# Tuning a minibinder against a Chloroflexota nucleic acid-binding protein

The target is a nucleic acid-binding protein from Chloroflexota.

Target sequence: MNLRYGSLRSCISCGLKVHKDQLLRLVSNAPGEVKLDRTGKHPGRGAYLCNKGECWESGLKKNRLERTLRVNISTVNKNMILQEIAASV

Starting binder: SDDNDDDDVISFMIRVIIAIKAMISAIARSRKASARTKRRVLRMAKKAIKSEMKRFRANSPSKEKQKEARSFAKMKMIRAKRILRKLS

The predicted pose of the binder on its target:
Amino acid sequence: MNLRYGSLRSCISCGLKVHKDQLLRLVSNAPGEVKLDRTGKHPGRGAYLCNKGECWESGLKKNRLERTLRVNISTVNKNMILQEIAASV
Amino acid sequence: SDDNDDDDVISFMIRVIIAIKAMISAIARSRKASARTKRRVLRMAKKAIKSEMKRFRANSPSKEKQKEARSFAKMKMIRAKRILRKLS
């Protein structure tokens, strides 16, 4: 699928609006389970973050991700998300 | 409250990731980094993580949160050392 301008998304942390391919996408996979969506194809509401530490921190703290996805997110789940993000290191 | 403890663990984890990424980037920029350079960069990363753990413990986190933080840092350092071996 070719890149299109209508695919812009905003980082929930800093508000930067760029093509969704330049952002990390987090989705609710099941009740109580939020995960990194590497393909962009997972159905449902997504939350988007810049792939940088200050945006991870702001997005994962103070219930910001929870409010965006309208779900509860445990610290264990956030640990798993951070492990997935760190896997690209 | 409990939300602050969770946020402190998340902050710690993020700072460990940042230290590890900085270490890997420093080695990757020098494709032929010497063993001496790799050891120095590893020491710097270990020192940064030790400093972050000290800061985290100063917030009086529960024993469970301390175990979680130690396990995370240990696993990330092990994985990072493996990556660095492949870059040489």

Every structure and binding outcome here is a computer prediction, not a measurement.

## Round 1

With D7→I/M75→Q, the binder is predicted to bind far worse. Its D7, in helix 1, lay against the target's K61, while M75 in helix 3 had no stable partner. The model cannot place the variant reliably. Losing an acid beside a lysine may hurt, though either swap could be responsible.

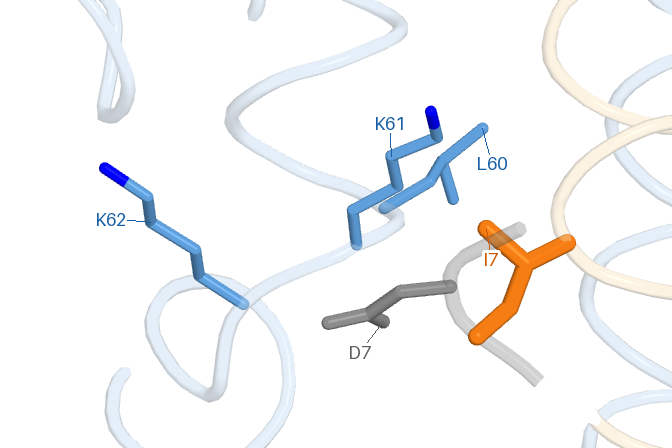
D7→I near target L60, K61 and K62, with the old side chain gray, the new one orange and target residues blue. In every panel, a dashed line is a polar contact in that particular model; the text counts only contacts that most of the models share.

## Round 2

I18→V/K21→M is predicted to bind better and becomes the working design. The binder's K21 rested on target V89, and methionine reaches W56 as well, plausibly a good match for that greasy ring. V18 only grazes the target. In helix 3, binder K76 and R79 gain hydrogen bonds to the target backbone at V89 and A87, respectively.

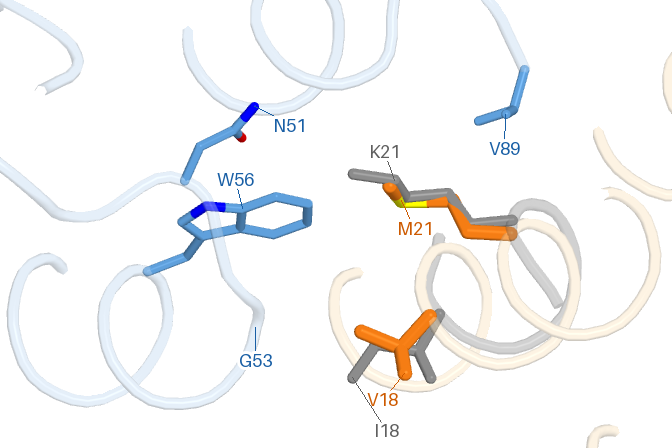
K21→M and I18→V with target N51, G53, W56 and V89.

## Round 3

A28→R makes binding less likely, by the model. The alanine had no steady contact, and arginine merely brushes target V89. Binder K76 and R79 lose contacts with that same residue, so the long side chain may disturb its neighbors while adding little.

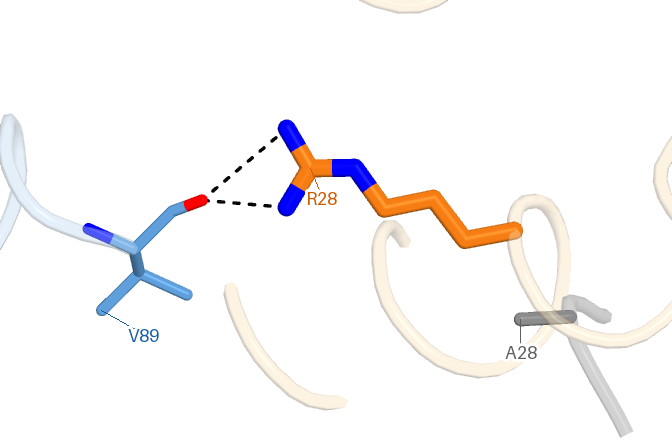
A28→R beside target V89.

## Round 4

Predicted binding falls sharply with I10→D/I17→E, and the model finds no convincing arrangement. Binder I10 sat against target L60, K78 and L82, and I17 against W56 and A86. Burying acids on these largely hydrophobic surfaces is probably costly.

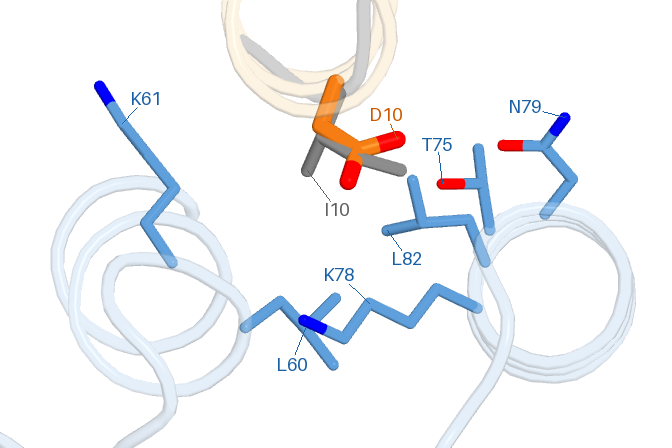
I10→D, with the variant laid onto the earlier pose, among target L60, K61, T75, K78, N79 and L82.

## Round 5

E68→V/I83→H, both in helix 3, is predicted to bind worse. Valine drops the hydrogen bond that binder E68 made to target N79, and histidine only skims V89, where isoleucine sat snugly. The backbone hydrogen bonds gained in round 2 also go, suggesting a looser hold on the target's tail.

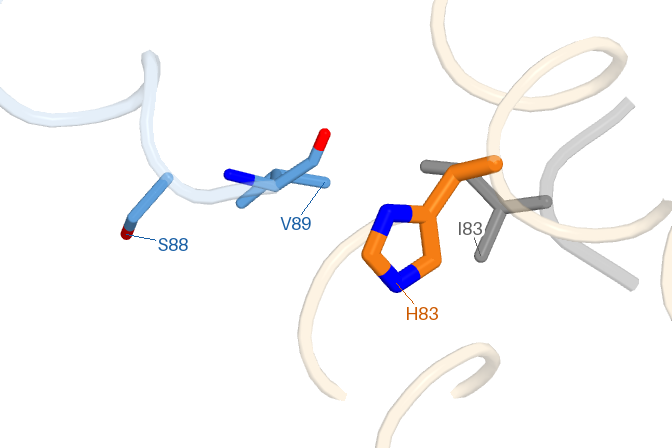
I83→H near target S88 and V89.

## Round 6

The model rates K76→P/R79→K less likely to bind. Binder K79 keeps the arginine's hydrogen bonds to the backbone of target A87 and V89, but P76 loses its link to V89. Proline may also strain helix 3. Farther off, the salt bridge from binder R15 to target E57 disappears.

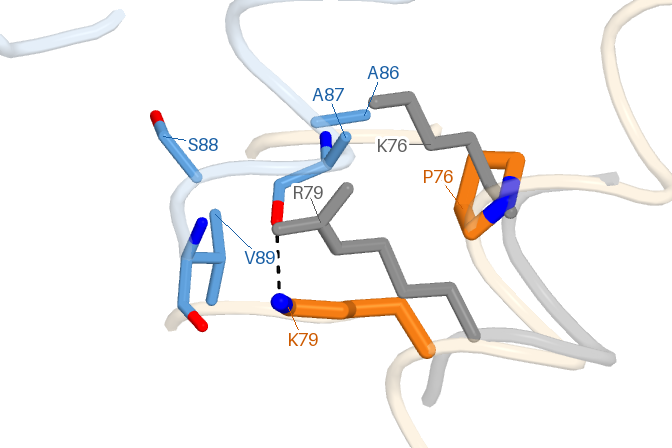
R79→K and K76→P, with the old binder laid onto the new pose, near target A86, A87, S88 and V89.

## Round 7

I14→V/E68→M is predicted to bind better, so both swaps join the working design. The smaller V14 keeps isoleucine's contacts with target G53, W56, E57 and L82. M68 trades the hydrogen bond to target N79 for contact with T75. Binder I10 now reaches target K61 and I17 regains L82, hinting at a closer fit for helix 1.

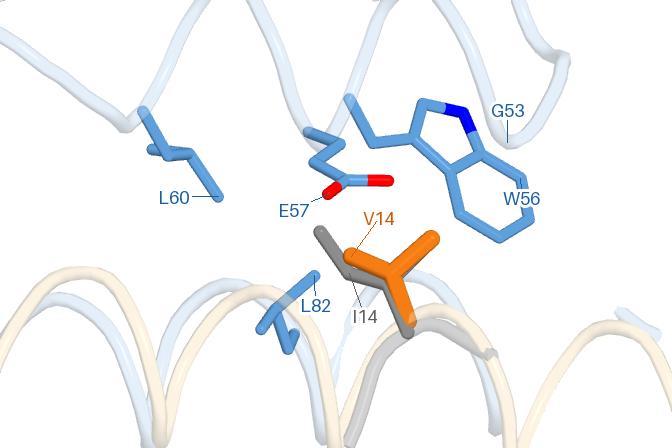
I14→V among target G53, W56, E57, L60 and L82.

## Round 8

D7→R/R15→D leaves the binder far less likely to bind, by the model, and without a trustworthy placement. Binder D7 neighbored target K61, and R15 formed a salt bridge with target E57. Reversing both charges would set like against like at each site, a likely source of repulsion.

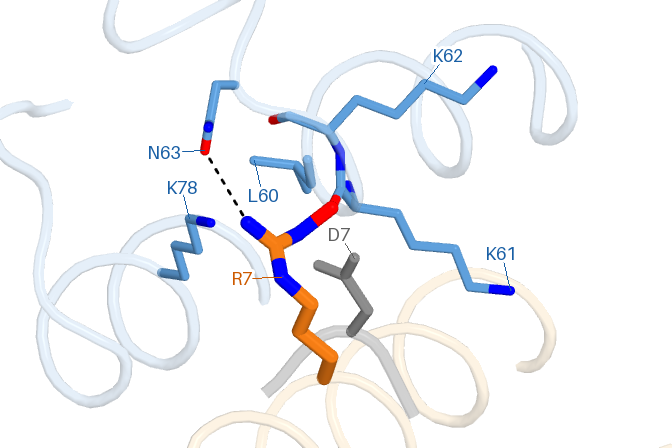
D7→R near target L60, K61, K62, N63 and K78.

## Round 9

The prediction for D6→Y/I17→F is much worse binding. Tyrosine gives up the hydrogen bond from binder D6 to target T75. F17 still meets target W56 and A86 but loses L82, as do binder I10 and M13. The bulky rings may be propping helix 1 away from the surface.

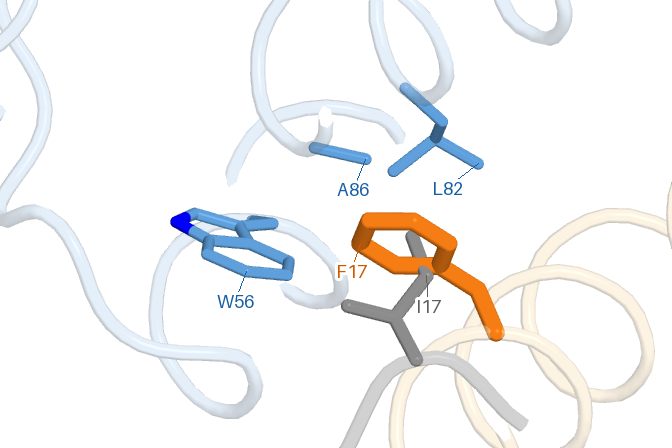
I17→F with target W56, L82 and A86.

## Round 10

D7→W/I10→Y is predicted to bind far worse, with no dependable docking. Binder I10 nestled among target L60, K61, K78 and L82, with D7 also against K61. Two large aromatics may not fit there, and the acid beside the lysine is gone too.

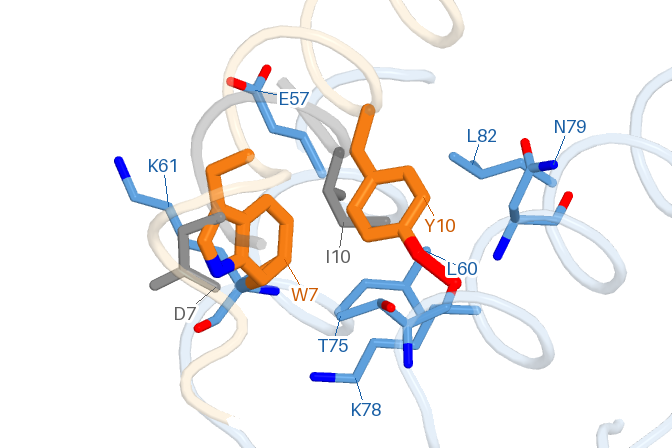
I10→Y and D7→W with target E57, L60, K61, T75, K78, N79 and L82.

## Round 11

By the model, I10→L/V14→L is far less likely to bind. The original binder residues covered the patch around target W56, L60 and L82, and the variant cannot be positioned with any certainty. Leucine is similarly greasy but branches farther from the backbone, so shape seems to matter at one or both sites.

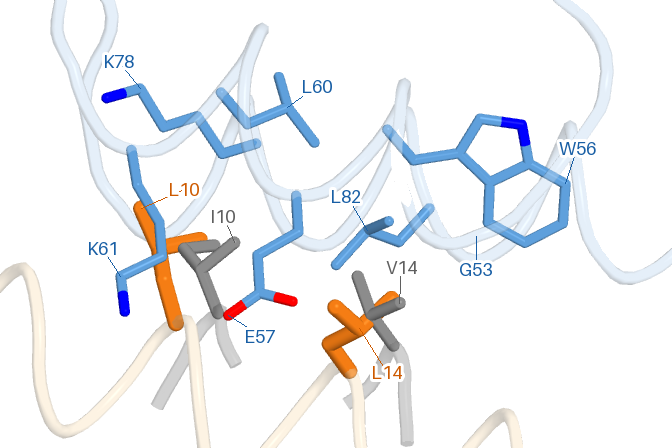
I10→L and V14→L with target G53, W56, E57, L60, K61, K78 and L82.

## Round 12

Trimming the binder with D7→A/I10→V makes predicted binding much worse. A7 still touches target K61 but carries no charge. V10 keeps target L60 and K78 while losing K61 and L82. An underfilled pocket, the missing acid or both could explain the drop.

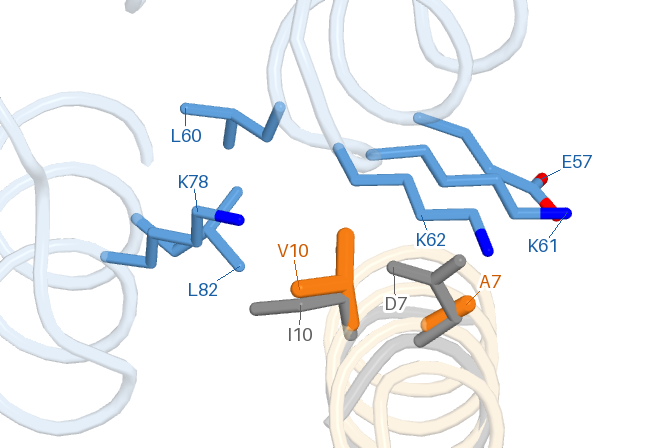
I10→V and D7→A with target E57, L60, K61, K62, K78 and L82.

## Round 13

D6→E/M21→R is predicted to bind better and is carried forward. The longer E6 keeps a hydrogen bond to target T75, adds one to its backbone and forms a salt bridge with K78, despite nearing the like-charged E66. R21 retains methionine's contacts with target W56 and V89, while its polar tip hydrogen-bonds to N51, S88 and the I85 backbone. Either swap could account for the gain.

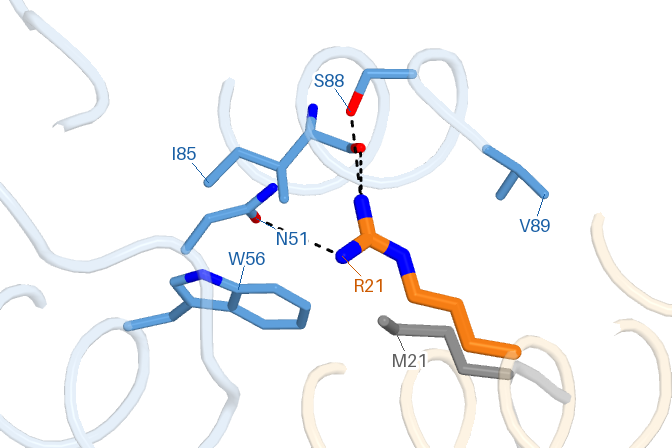
M21→R with target N51, W56, I85, S88 and V89.

## Round 14

Binding is far less likely with I17→F/F72→M, according to the model. F17 leaves target W56 and A86, keeping L82 and picking up Q83. Binder position 72 moves from target L82 and Q83 to T75, V76 and N79, and the R15 salt bridge breaks. As in round 9, a ring at 17 may unseat helix 1, though it is never tested alone.

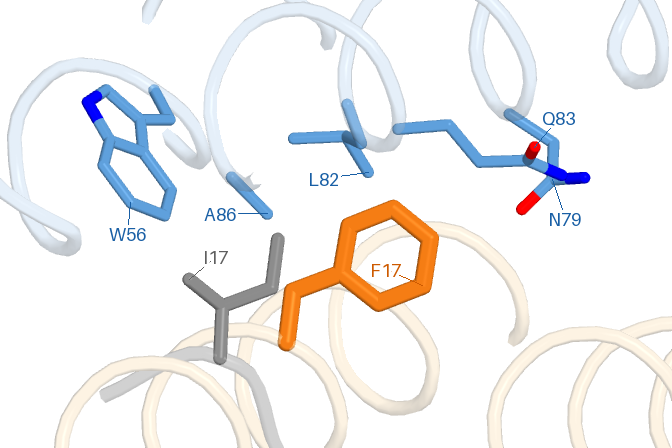
I17→F with target W56, N79, L82, Q83 and A86.

## Round 15

K76→M alone is predicted to bind better and enters the working design. By now the lysine only grazes target Q83 and A86, whereas methionine settles onto A86. An uncharged chain probably suits that small hydrophobic spot. Binder R79 also gains a hydrogen bond to the backbone of target Q83.

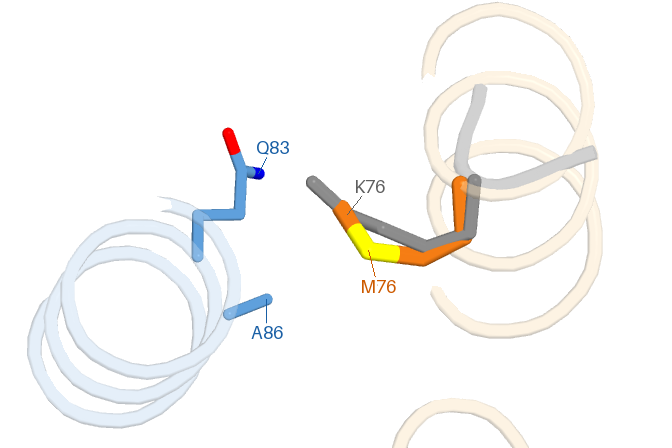
K76→M near target Q83 and A86.

## Round 16

R15→K/M68→K is predicted to bind far worse. Binder K15 preserves the salt bridge to target E57, but K68 abandons methionine's contacts with T75, V76 and N79. Binder E6 also loses part of its grip on target T75 and K78. These losses point toward position 68, without isolating it.

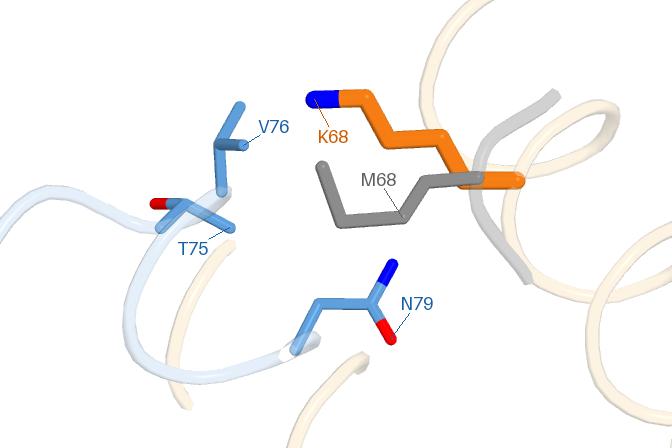
M68→K near target T75, V76 and N79.

## What the target wants

The best design is the one from round 15, predicted to bind far better than the start, with a confidently modelled interface. It carries D6→E/I14→V/I18→V/K21→R/E68→M/K76→M.

Final binder: SDDNDEDDVISFMVRVIVAIRAMISAIARSRKASARTKRRVLRMAKKAIKSEMKRFRANSPSKEKQKMARSFAKMMMIRAKRILRKLS

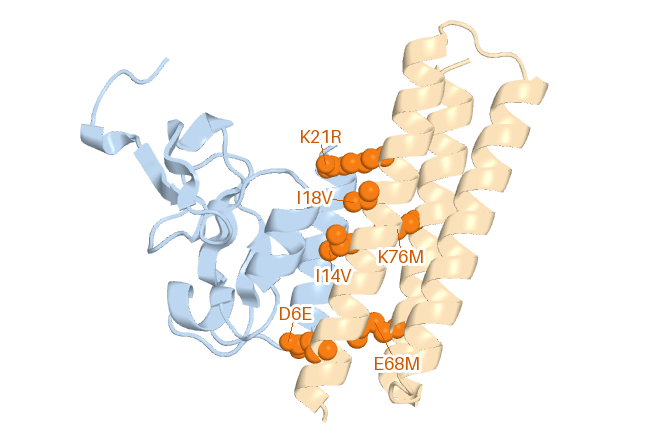
The final complex, with the target pale blue, the binder pale orange and side chains changed from the start as orange spheres.

The predictions favor a hydrophobic stripe on binder helix 1, where I10, M13, V14 and I17 cover target W56, L60, L82 and A86. Isoleucine looks best at 10 and 17, and valine or isoleucine at 14, although the alternatives were all tried in paired swaps.

Around that stripe, they favor complementary polar groups: binder E6 for target T75 and K78, D7 for K61 and K62, and S11 and R15 for E57. Arginine at 21 can both lie against target W56 and hydrogen-bond nearby.

On helix 3, the model prefers long or large nonpolar side chains: M68 against target T75 and V76, F72 against L82 and Q83, and M76 against A86. Binder R79 adds a hydrogen bond to the target backbone.

The predictions argue against acids or aromatics at 10 and 17, leucines at 10 and 14 together, removing the acid at 7, reversing the charge at 15, arginine at 28, lysine at 68 and proline at 76.